# Nanobody replacements against a Sphingobium GCN5-related N-acetyltransferase family protein

The target is a GCN5-related N-acetyltransferase family protein from Sphingobium, and the binder is a nanobody; residues in both are numbered straight along the chain shown, not by an antibody scheme.

Target sequence: MDELQNVRDNEGEGRYELEGEGGTAIATYDRRDGALVFTHTQVPKALEGQGIASRLIAGALADVREKGLKVVPLCGFVAGYLDRHPEDQDLLALDAPG

Starting nanobody: QVQLQESGGGLVQAGGSLRLSCAASGGTSSLKVMAWFRQAPGKAREFAAGILIRYVFSDYEDSVKGRFTISRDNAKNTMYLQMNSLKPEDTAVYYCAANTRLRIGALPHEDYYKYWGKGTQVTVSS

Modelled complex:
């Protein structure tokens, strides 16, 4: 998908970024053992209604899968995306064994 | 048919602690989510905390964050709510709730949950 080409992992800031014509949408994460904990997603007001949050999260999850990582969706945008895309729910971090 | 049984309620002084338990039985292999709701006298039932079965995720109502901890014992099919630093406004009937459909964004919503316990009373005196 063309939208996935523009999603960037800014590891230094702990966030995925997608630039649009009115700013940059970001999905902030903390790294934990084998997983990314998504804590905040921010979409500039100028970019609302354009599906940019979904494109950002789609690209972020594709990168997470490529890197062999898992996801903890503390952010409502990431949680909502996973609810709408069950095919990506295999990325949910499994609870630690007993 | 999933059945939920709460226990651990009681009377405690402000600043004290309680641990609630919710034992699940019947058809539990299909459960995806469990949660605690609470209903204070004269108020609507509201979300307190929720947890995904088998995945790393829990969520809390803002007024209980840092004081309440939701957890689960997979071997016993039992969910817990550790309640610390209790306040008189925590006084309520606490209900265990569960569902077999995973909707992470819906955890705070009462109408998402299919199965409910009968509730256990928690009373916090000043």
């Amino acid at each position: 998908m063309d939208e996935l080409q523009n999603v960037r992992d800014n590891e230094g800031e702990g966030r995925y970024e997608l630039e649009g014509e009115g700013g940059t949408a970001i999905a902030t994460y903390d790294r934990r053992d084998g997983a990314l904990v998504f804590t905040h997603t921010q979409v500039p007001k100028a970019l609302e209604g354009q599906g940019i949050a979904s494109r950002l999260i789609a690209g972020a999850l594709a990168d997470v899968r490529e890197k062999g990582l898992k996801v903890v969706p503390l952010c409502g945008f990431v949680a909502g995306y996973l609810d709408r895309h069950p095919e990506d729910q295999d990325l949910l971090a499994l609870d630690a064994p007993g | 048919q999933v059945q939920l049984q709460e226990s651990g309620g009681g009377l405690v002084q402000a600043g004290g602690s309680l641990r609630l338990s919710c034992a699940a039985s019947g058809g539990t292999s299909s459960l995806k989510v469990m949660a605690w709701f609470r209903q204070a006298p004269g108020k609507a039932r509201e979300f307190a905390a929720g947890i995904l079965i088998r995945y790393v995720f829990s969520d809390y109502e803002d007024s209980v964050k840092g004081r309440f901890t939701i957890s689960r014992d997979n071997a016993k099919n039992t969910m817990y709510l550790q309640m610390n630093s209790l306040k008189p406004e925590d006084t309520a009937v606490y209900y265990c709730a569960a569902n077999t459909r995973l909707r992470i964004g819906a955890l705070p919503h009462e109408d998402y949950y299919k199965y409910w316990g009968k509730g256990t009373q928690v009373t916090v005196s000043s």

The structures and binding effects described here are all computed, and none of them has been measured in an experiment.

## 1. Phe57→Trp / Leu102→Asp

This variant changed one residue in CDR2 and one in CDR3 of the starting design, and it was predicted to impair binding. Phe57 had lain against the target's Pro73 and Leu74, where a strand runs into a loop. Leu102 made only slight contact with the target's Asp83, Gln89 and Leu92. The variant had no reliable predicted placement, so its new contacts are unknown. One plausible factor is charge: Asp102 would put a negative group near the target's own acidic Asp83. The larger Trp57 may also have fitted poorly, and the pair cannot be separated. The starting design remained the best design so far.

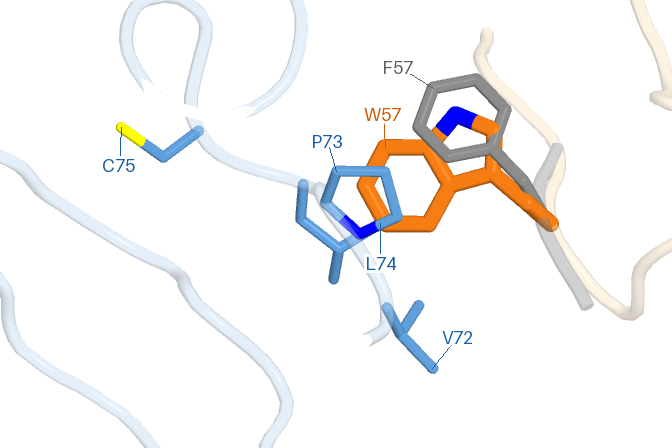
Phe57→Trp laid onto the earlier design's pose, with the old side chain in gray, the new one in orange and target residues Val72, Pro73, Leu74 and Cys75 in blue. In every panel, a dashed line is a polar contact in that particular model; the description keeps to bonds found in a majority of the models.

## 2. Tyr55→Asn / Phe57→Tyr

With both replacements in CDR2, the variant underperformed the best design so far in silico. Tyr55 had packed against Leu92 and Leu94 in a target loop, while Phe57 covered Pro73 and Leu74. No dependable pose came out for the new pair. Asn55 is smaller and more polar than tyrosine, which probably suits two leucines less well. Tyr57 keeps the ring but adds a hydroxyl beside a nonpolar patch. Either change could have contributed, and neither was carried forward.

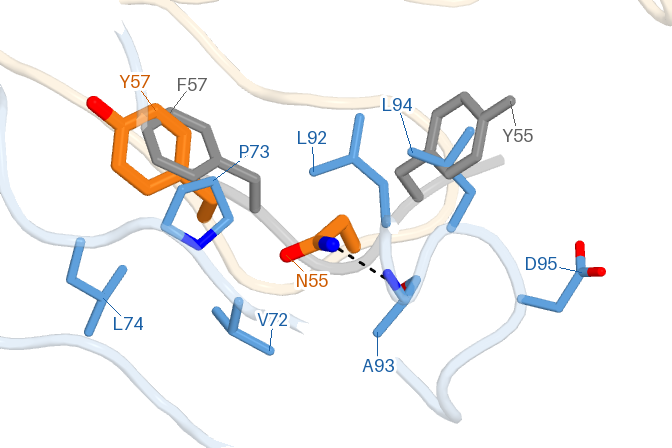
Tyr55→Asn and Phe57→Tyr beside target residues Pro73, Leu74, Leu92 and Leu94.

## 3. Arg54→Asn / Arg103→Ile

The combination was predicted to be strongly deleterious. In the best design so far, Arg54 in CDR2 formed a backbone-to-backbone hydrogen bond with the target's Asp95, and Arg103 in CDR3 only grazed Asp83. The variant's own interface could not be modelled with confidence. Because the Arg54 bond did not involve its side chain, the old contacts do not explain why the predicted loss was so large. The two arginines stayed in place.

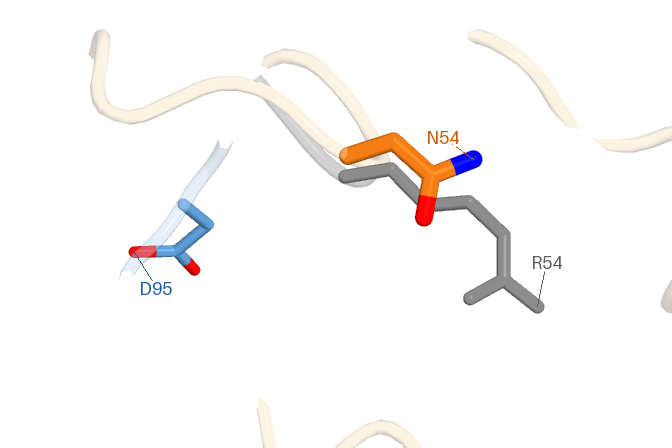
Arg54→Asn laid onto the earlier design's pose, beside target residue Asp95.

## 4. Phe57→Asn / Ile104→Val

Predicted binding was weaker for this variant, which trimmed a nonpolar side chain in each of two loops. Phe57 had packed on the target's Pro73 and Leu74. Ile104, in CDR3, had packed on Ala79 of a helix and Leu92 of a loop, and its backbone had hydrogen-bonded to Asp83. Where the replacements would sit remained uncertain. Asn57 offers a polar amide where a nonpolar ring had been, a likely handicap. Val104 is still nonpolar but slightly shorter, and its share of the loss is unknown. The best design so far was unchanged.

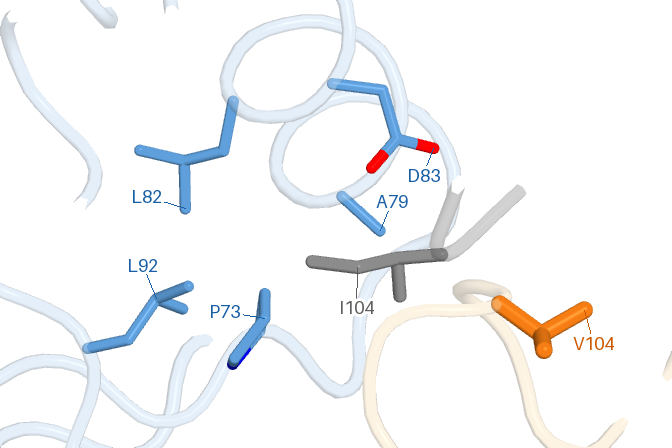
Ile104→Val beside target residues Ala79, Leu82, Asp83 and Leu92.

## 5. Tyr55→Ile / Arg103→Ser

This pair was predicted to destabilize the complex. Tyr55 had rested on the target's Leu92 and Leu94, and Arg103 had touched Asp83 only lightly. The prediction did not settle on a trustworthy arrangement for the variant. Ile55 is nonpolar, so polarity is not an obvious problem there, but it is smaller than tyrosine and may have covered less of the leucine surface. Ser103 also removed a positive charge, and the trial does not show which replacement mattered more. Both were dropped.

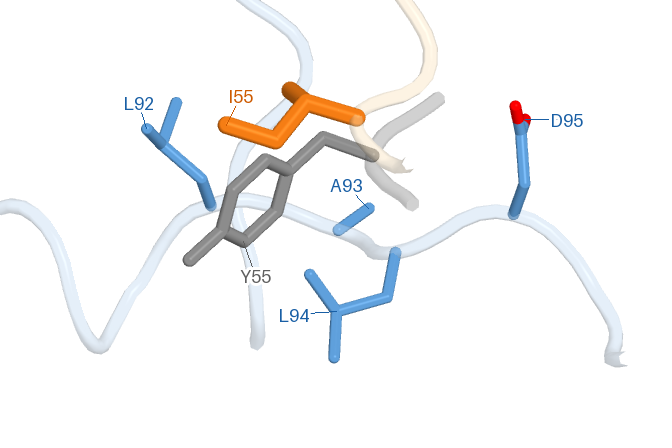
Tyr55→Ile beside target residues Leu92, Ala93, Leu94 and Asp95.

## 6. Val56→Asn / Ser58→Ile

The variant was predicted to be deleterious compared with the best design so far. Val56, in the middle of CDR2, had packed on the target's Val72, Ala93 and Asp95 and shared a backbone-to-backbone hydrogen bond with Ala93. Nearby Ser58 just reached Leu74. The new contacts could not be assigned reliably. Asn56 places a polar group against the largely nonpolar surface of Val72 and Ala93, a reasonable suspect, though the bulkier Ile58 was present too. Val56 and Ser58 were kept.

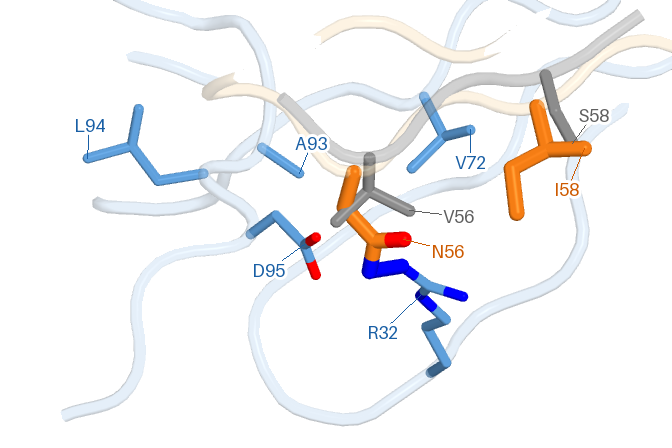
Val56→Asn and Ser58→Ile beside target residues Arg32, Val72, Ala93, Leu94 and Asp95.

## 7. Val56→Asn / Phe57→His

Here two neighboring CDR2 residues were replaced, and the result underperformed in silico. Val56 had packed on the target's Val72, Ala93 and Asp95, with a backbone hydrogen bond to Ala93; Phe57 had covered Pro73 and Leu74. No firm pose was available for the variant. Both replacements are more polar than the residues they displaced, which may have made burial against this surface less favorable. Their separate effects cannot be told apart, and the best design so far kept its original pair.

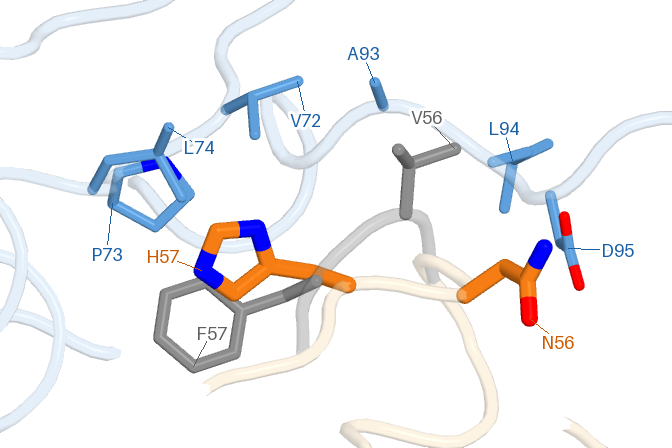
Val56→Asn and Phe57→His laid onto the earlier design's pose, beside target residues Val72, Pro73, Leu74 and Ala93.

## 8. Val56→His / Gly105→Pro

Replacing one residue in each of CDR2 and CDR3 was predicted to impair binding. Val56 had supplied nonpolar packing on the target's Val72 and Ala93, together with its backbone bond to Ala93. Gly105 had no side chain to offer, but its backbone hydrogen-bonded to Asp83. The variant's placement was too uncertain to show whether either bond survived. Proline restricts the backbone, so it may have disturbed the loop at that point; the larger, more polar His56 is an equally open explanation. Neither replacement was retained.

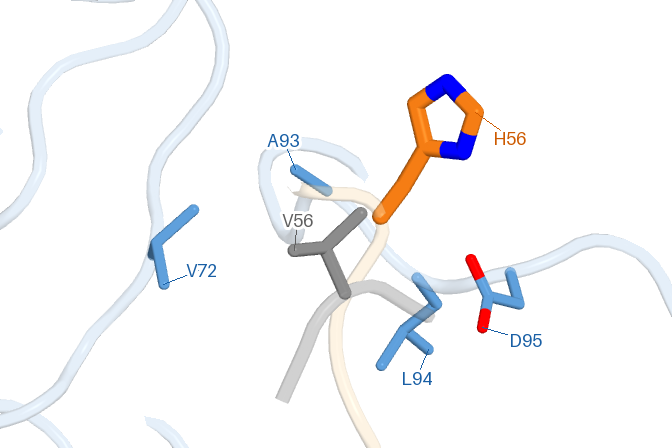
Val56→His beside target residues Val72, Ala93, Leu94 and Asp95.

## 9. Tyr55→Val / Arg103→His

Predicted binding became weaker with these replacements. Tyr55 had packed on the target's Leu92 and Leu94, and Arg103 had brushed against Asp83. The modelled variant gave no interface that could be read with confidence. Val55 is nonpolar but much smaller than tyrosine, so reduced coverage of the two leucines is a plausible cause. The effect of His103 was not isolated. The best design so far still had Tyr55 and Arg103.

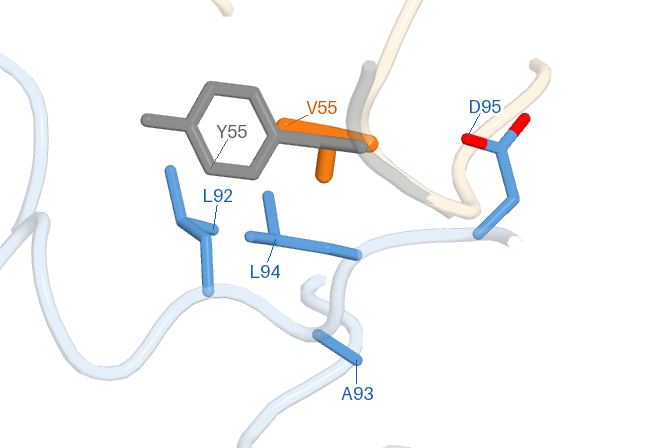
Tyr55→Val beside target residues Leu92, Ala93, Leu94 and Asp95.

## 10. Phe57→Ile / Ile104→Tyr

This variant was predicted to be deleterious. It removed an aromatic ring from CDR2, where Phe57 had packed on the target's Pro73 and Leu74, and added one in CDR3, where Ile104 had packed on Ala79 and Leu92 while its backbone bonded to Asp83. The new arrangement was not resolved with any certainty. Tyr104 is bulkier and more polar than isoleucine, and may have been hard to fit beside the small Ala79. The missing ring at position 57 could also have contributed. Phe57 and Ile104 stayed.

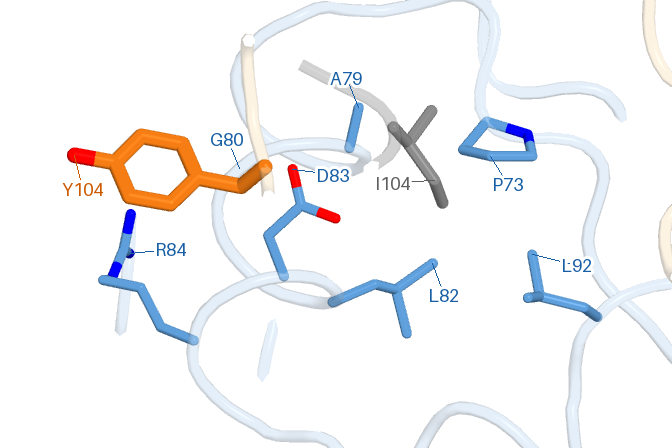
Ile104→Tyr laid onto the earlier design's pose, beside target residues Ala79, Leu82, Asp83 and Leu92.

## 11. Ser58→Gly / Arg103→Lys

Two modest-looking replacements were together predicted to destabilize the complex. Ser58 had made slight contact with the target's Leu74, and Arg103 with Asp83. The variant lacked a credible predicted pose. Lys103 keeps the positive charge, so loss of charge cannot explain this result. Gly58 removes a side chain and may loosen CDR2, but with such light starting contacts the cause remains unclear. The best design so far was left as it was.

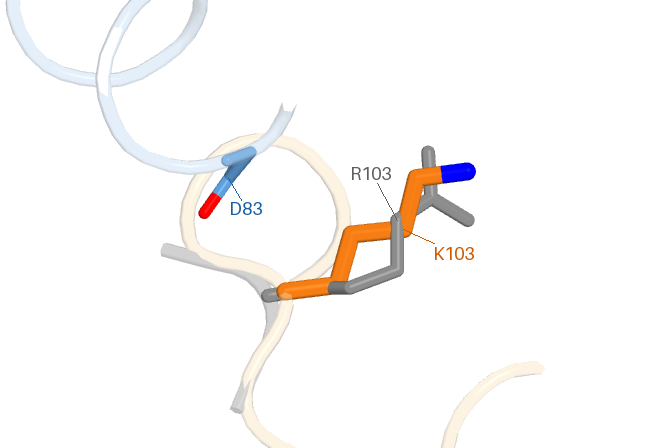
Arg103→Lys laid onto the earlier design's pose, beside target residue Asp83.

## 12. Tyr55→Asn / Ile104→Phe

The variant underperformed the best design so far in silico. Tyr55 had packed on the target's Leu92 and Leu94; Ile104 had reached Ala79 and the same Leu92, with a backbone hydrogen bond to Asp83. Contacts after the change could not be determined. Phe104 is nonpolar but bulkier than isoleucine, so size may have counted against it, while Asn55 gave up an aromatic ring. The pair does not reveal which loss dominated, and neither was adopted.

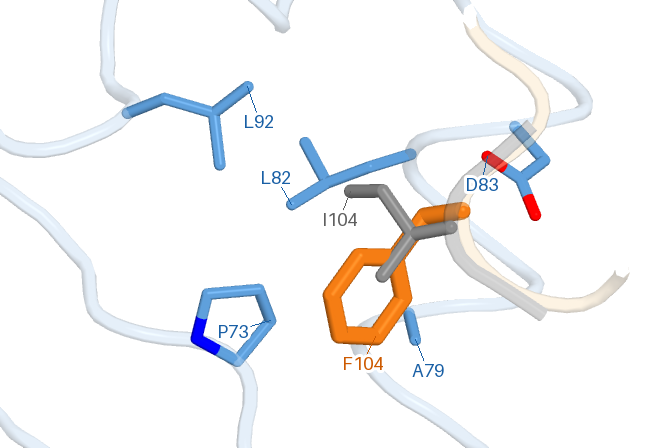
Ile104→Phe laid onto the earlier design's pose, beside target residues Ala79, Leu82, Asp83 and Leu92.

## 13. Val56→Ile / Ser58→Thr

These two CDR2 replacements were predicted to improve binding, and the variant became the best design so far. Ile56 kept the packing on the target's Val72, Ala93 and Asp95, kept the backbone hydrogen bond with Ala93, and added contact with Leu94. Thr58, like Ser58, touched Leu74 only lightly. The extra reach of isoleucine over valine is a likely source of the gain, since it adds nonpolar surface without adding polarity. Thr58 may have helped as well. Ile56 and Thr58 were both carried forward.

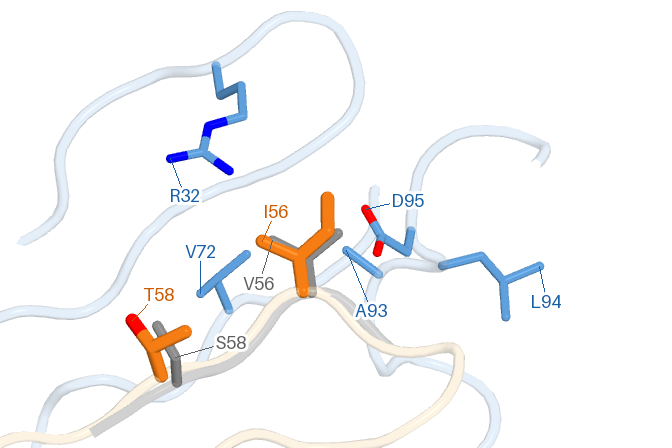
Val56→Ile and Ser58→Thr beside target residues Arg32, Val72, Ala93, Leu94 and Asp95.

## 14. Leu102→Phe / Gly105→Phe

Built on the design with Ile56 and Thr58, this variant was predicted to be strongly deleterious. Leu102 had been in slight contact with the target's Asp83, Gln89 and Leu92, and the backbone of Gly105 had hydrogen-bonded to Asp83. The two phenylalanines could not be placed dependably. They added a great deal of bulk to one short stretch of CDR3, which may have been difficult to accommodate. The trial does not separate them, and both were discarded.

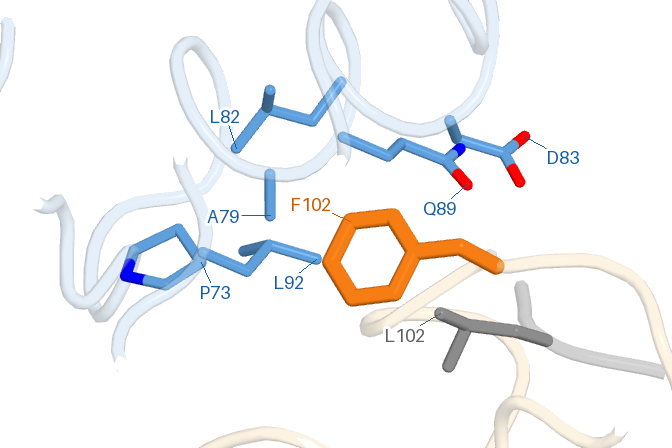
Leu102→Phe beside target residues Ala79, Asp83, Gln89 and Leu92.

## 15. Arg103→Tyr / Gly105→Tyr

Predicted binding was much weaker when two tyrosines entered CDR3. Arg103 had made only marginal contact with the target's Asp83, whereas Gly105 had held a backbone hydrogen bond to that residue. The variant yielded no pose firm enough to interpret. A large aromatic side chain in place of glycine may have crowded the loop against the helix, but Tyr103 changed at the same time. The best design so far retained Arg103 and Gly105.

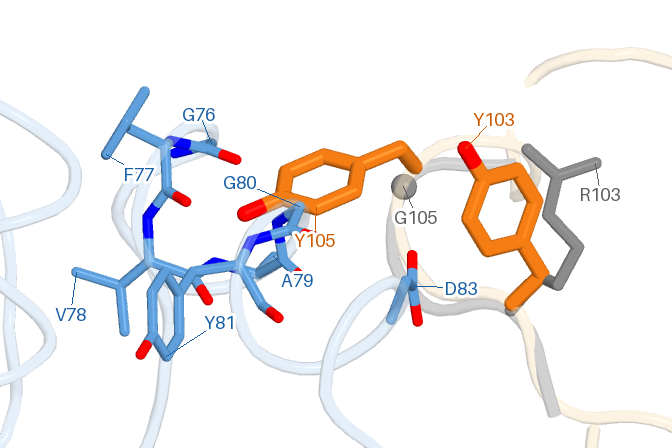
Arg103→Tyr and Gly105→Tyr laid onto the earlier design's pose, beside target residues Gly76, Ala79, Gly80 and Asp83.

## 16. Thr100→Ser / Gly105→Leu

The pair was predicted to stabilize the complex by a large margin, making this variant the best design so far. Leu105 kept the backbone hydrogen bond to the target's Asp83 and gained packing on Ala79 and Gly80, both on a helix. Nearby, Ile104 gave up its contact with Leu92 and gained one with Leu82. Neither Thr100 nor Ser100 had a steady target contact. The new nonpolar packing by Leu105 is the likeliest reason for the gain, though Ser100 was not tested apart from it. Both replacements were carried forward with Ile56 and Thr58.

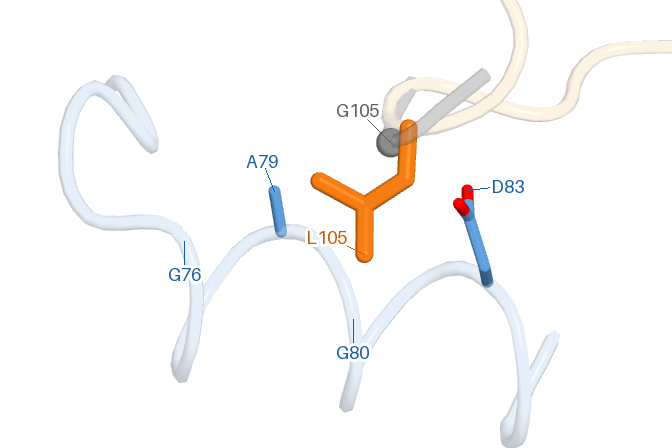
Gly105→Leu beside target residues Gly76, Ala79, Gly80 and Asp83.

## 17. Arg54→Met / Tyr55→His

This variant was predicted to impair binding, although its modelled contacts looked well preserved. Met54 kept the backbone-to-backbone hydrogen bond with the target's Asp95. His55 still packed on Leu92 and Leu94 and also reached Ala93. The framework residue Arg72 even gained a salt bridge with Asp95. These contacts do not explain the poorer result. His55 is smaller and more polar than tyrosine, which may matter, but that is only a possibility. Arg54 and Tyr55 were kept.

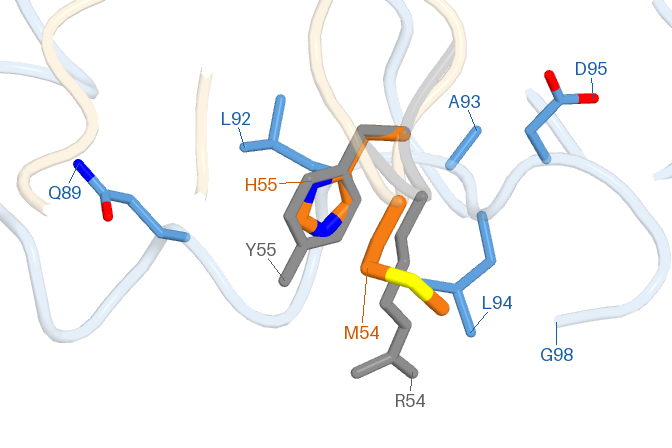
Arg54→Met and Tyr55→His beside target residues Leu92, Ala93, Leu94 and Asp95.

## The best design overall

The best design overall came from the sixteenth variant. It carried Val56→Ile, Ser58→Thr, Thr100→Ser and Gly105→Leu, and was predicted to bind far better than the starting nanobody, with moderate confidence in its modelled interface.

Final nanobody: QVQLQESGGGLVQAGGSLRLSCAASGGTSSLKVMAWFRQAPGKAREFAAGILIRYIFTDYEDSVKGRFTISRDNAKNTMYLQMNSLKPEDTAVYYCAANSRLRILALPHEDYYKYWGKGTQVTVSS

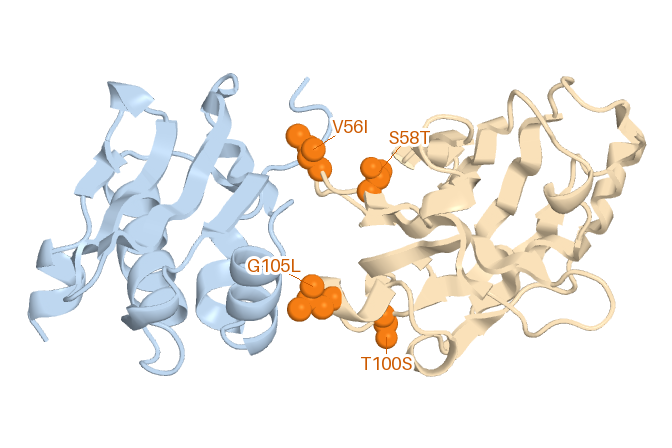
The whole final complex, with the target in pale blue, the nanobody in pale orange and the side chains that differ from the start shown as orange spheres.

## What this target wants from a binder

The predictions favor a mostly nonpolar contact surface built from two loops, CDR2 and CDR3. Every replacement was tested as part of a pair, so these lessons are tendencies, not isolated effects.

In CDR2, position 56 favored a branched nonpolar side chain, with isoleucine in the improved pair and asparagine or histidine in weaker ones. It faces the target's Val72, Ala93 and Leu94. Position 55 favored tyrosine over the leucines at 92 and 94; every smaller residue tried there, polar or not, came in a weaker variant. Position 57 favored phenylalanine against Pro73 and Leu74, and neither a larger ring, a more polar side chain nor isoleucine appeared in an improved variant. Threonine was acceptable at 58. Arg54 is best kept, although its modelled contact runs through the backbone and the benefit of its side chain is unexplained.

In CDR3, position 105 favored leucine, which can pack on Ala79 and Gly80 while its backbone bonds to Asp83. Proline and the large aromatics there belonged to weaker variants. Isoleucine remained the best choice at 104, with valine, phenylalanine and tyrosine all in weaker pairs. Leu102 and Arg103 are also safest left alone, though their light contacts do not show why. The main things to avoid are polar groups facing the nonpolar patches, added negative charge near Asp83, and bulky rings crowded into CDR3 beside the helix.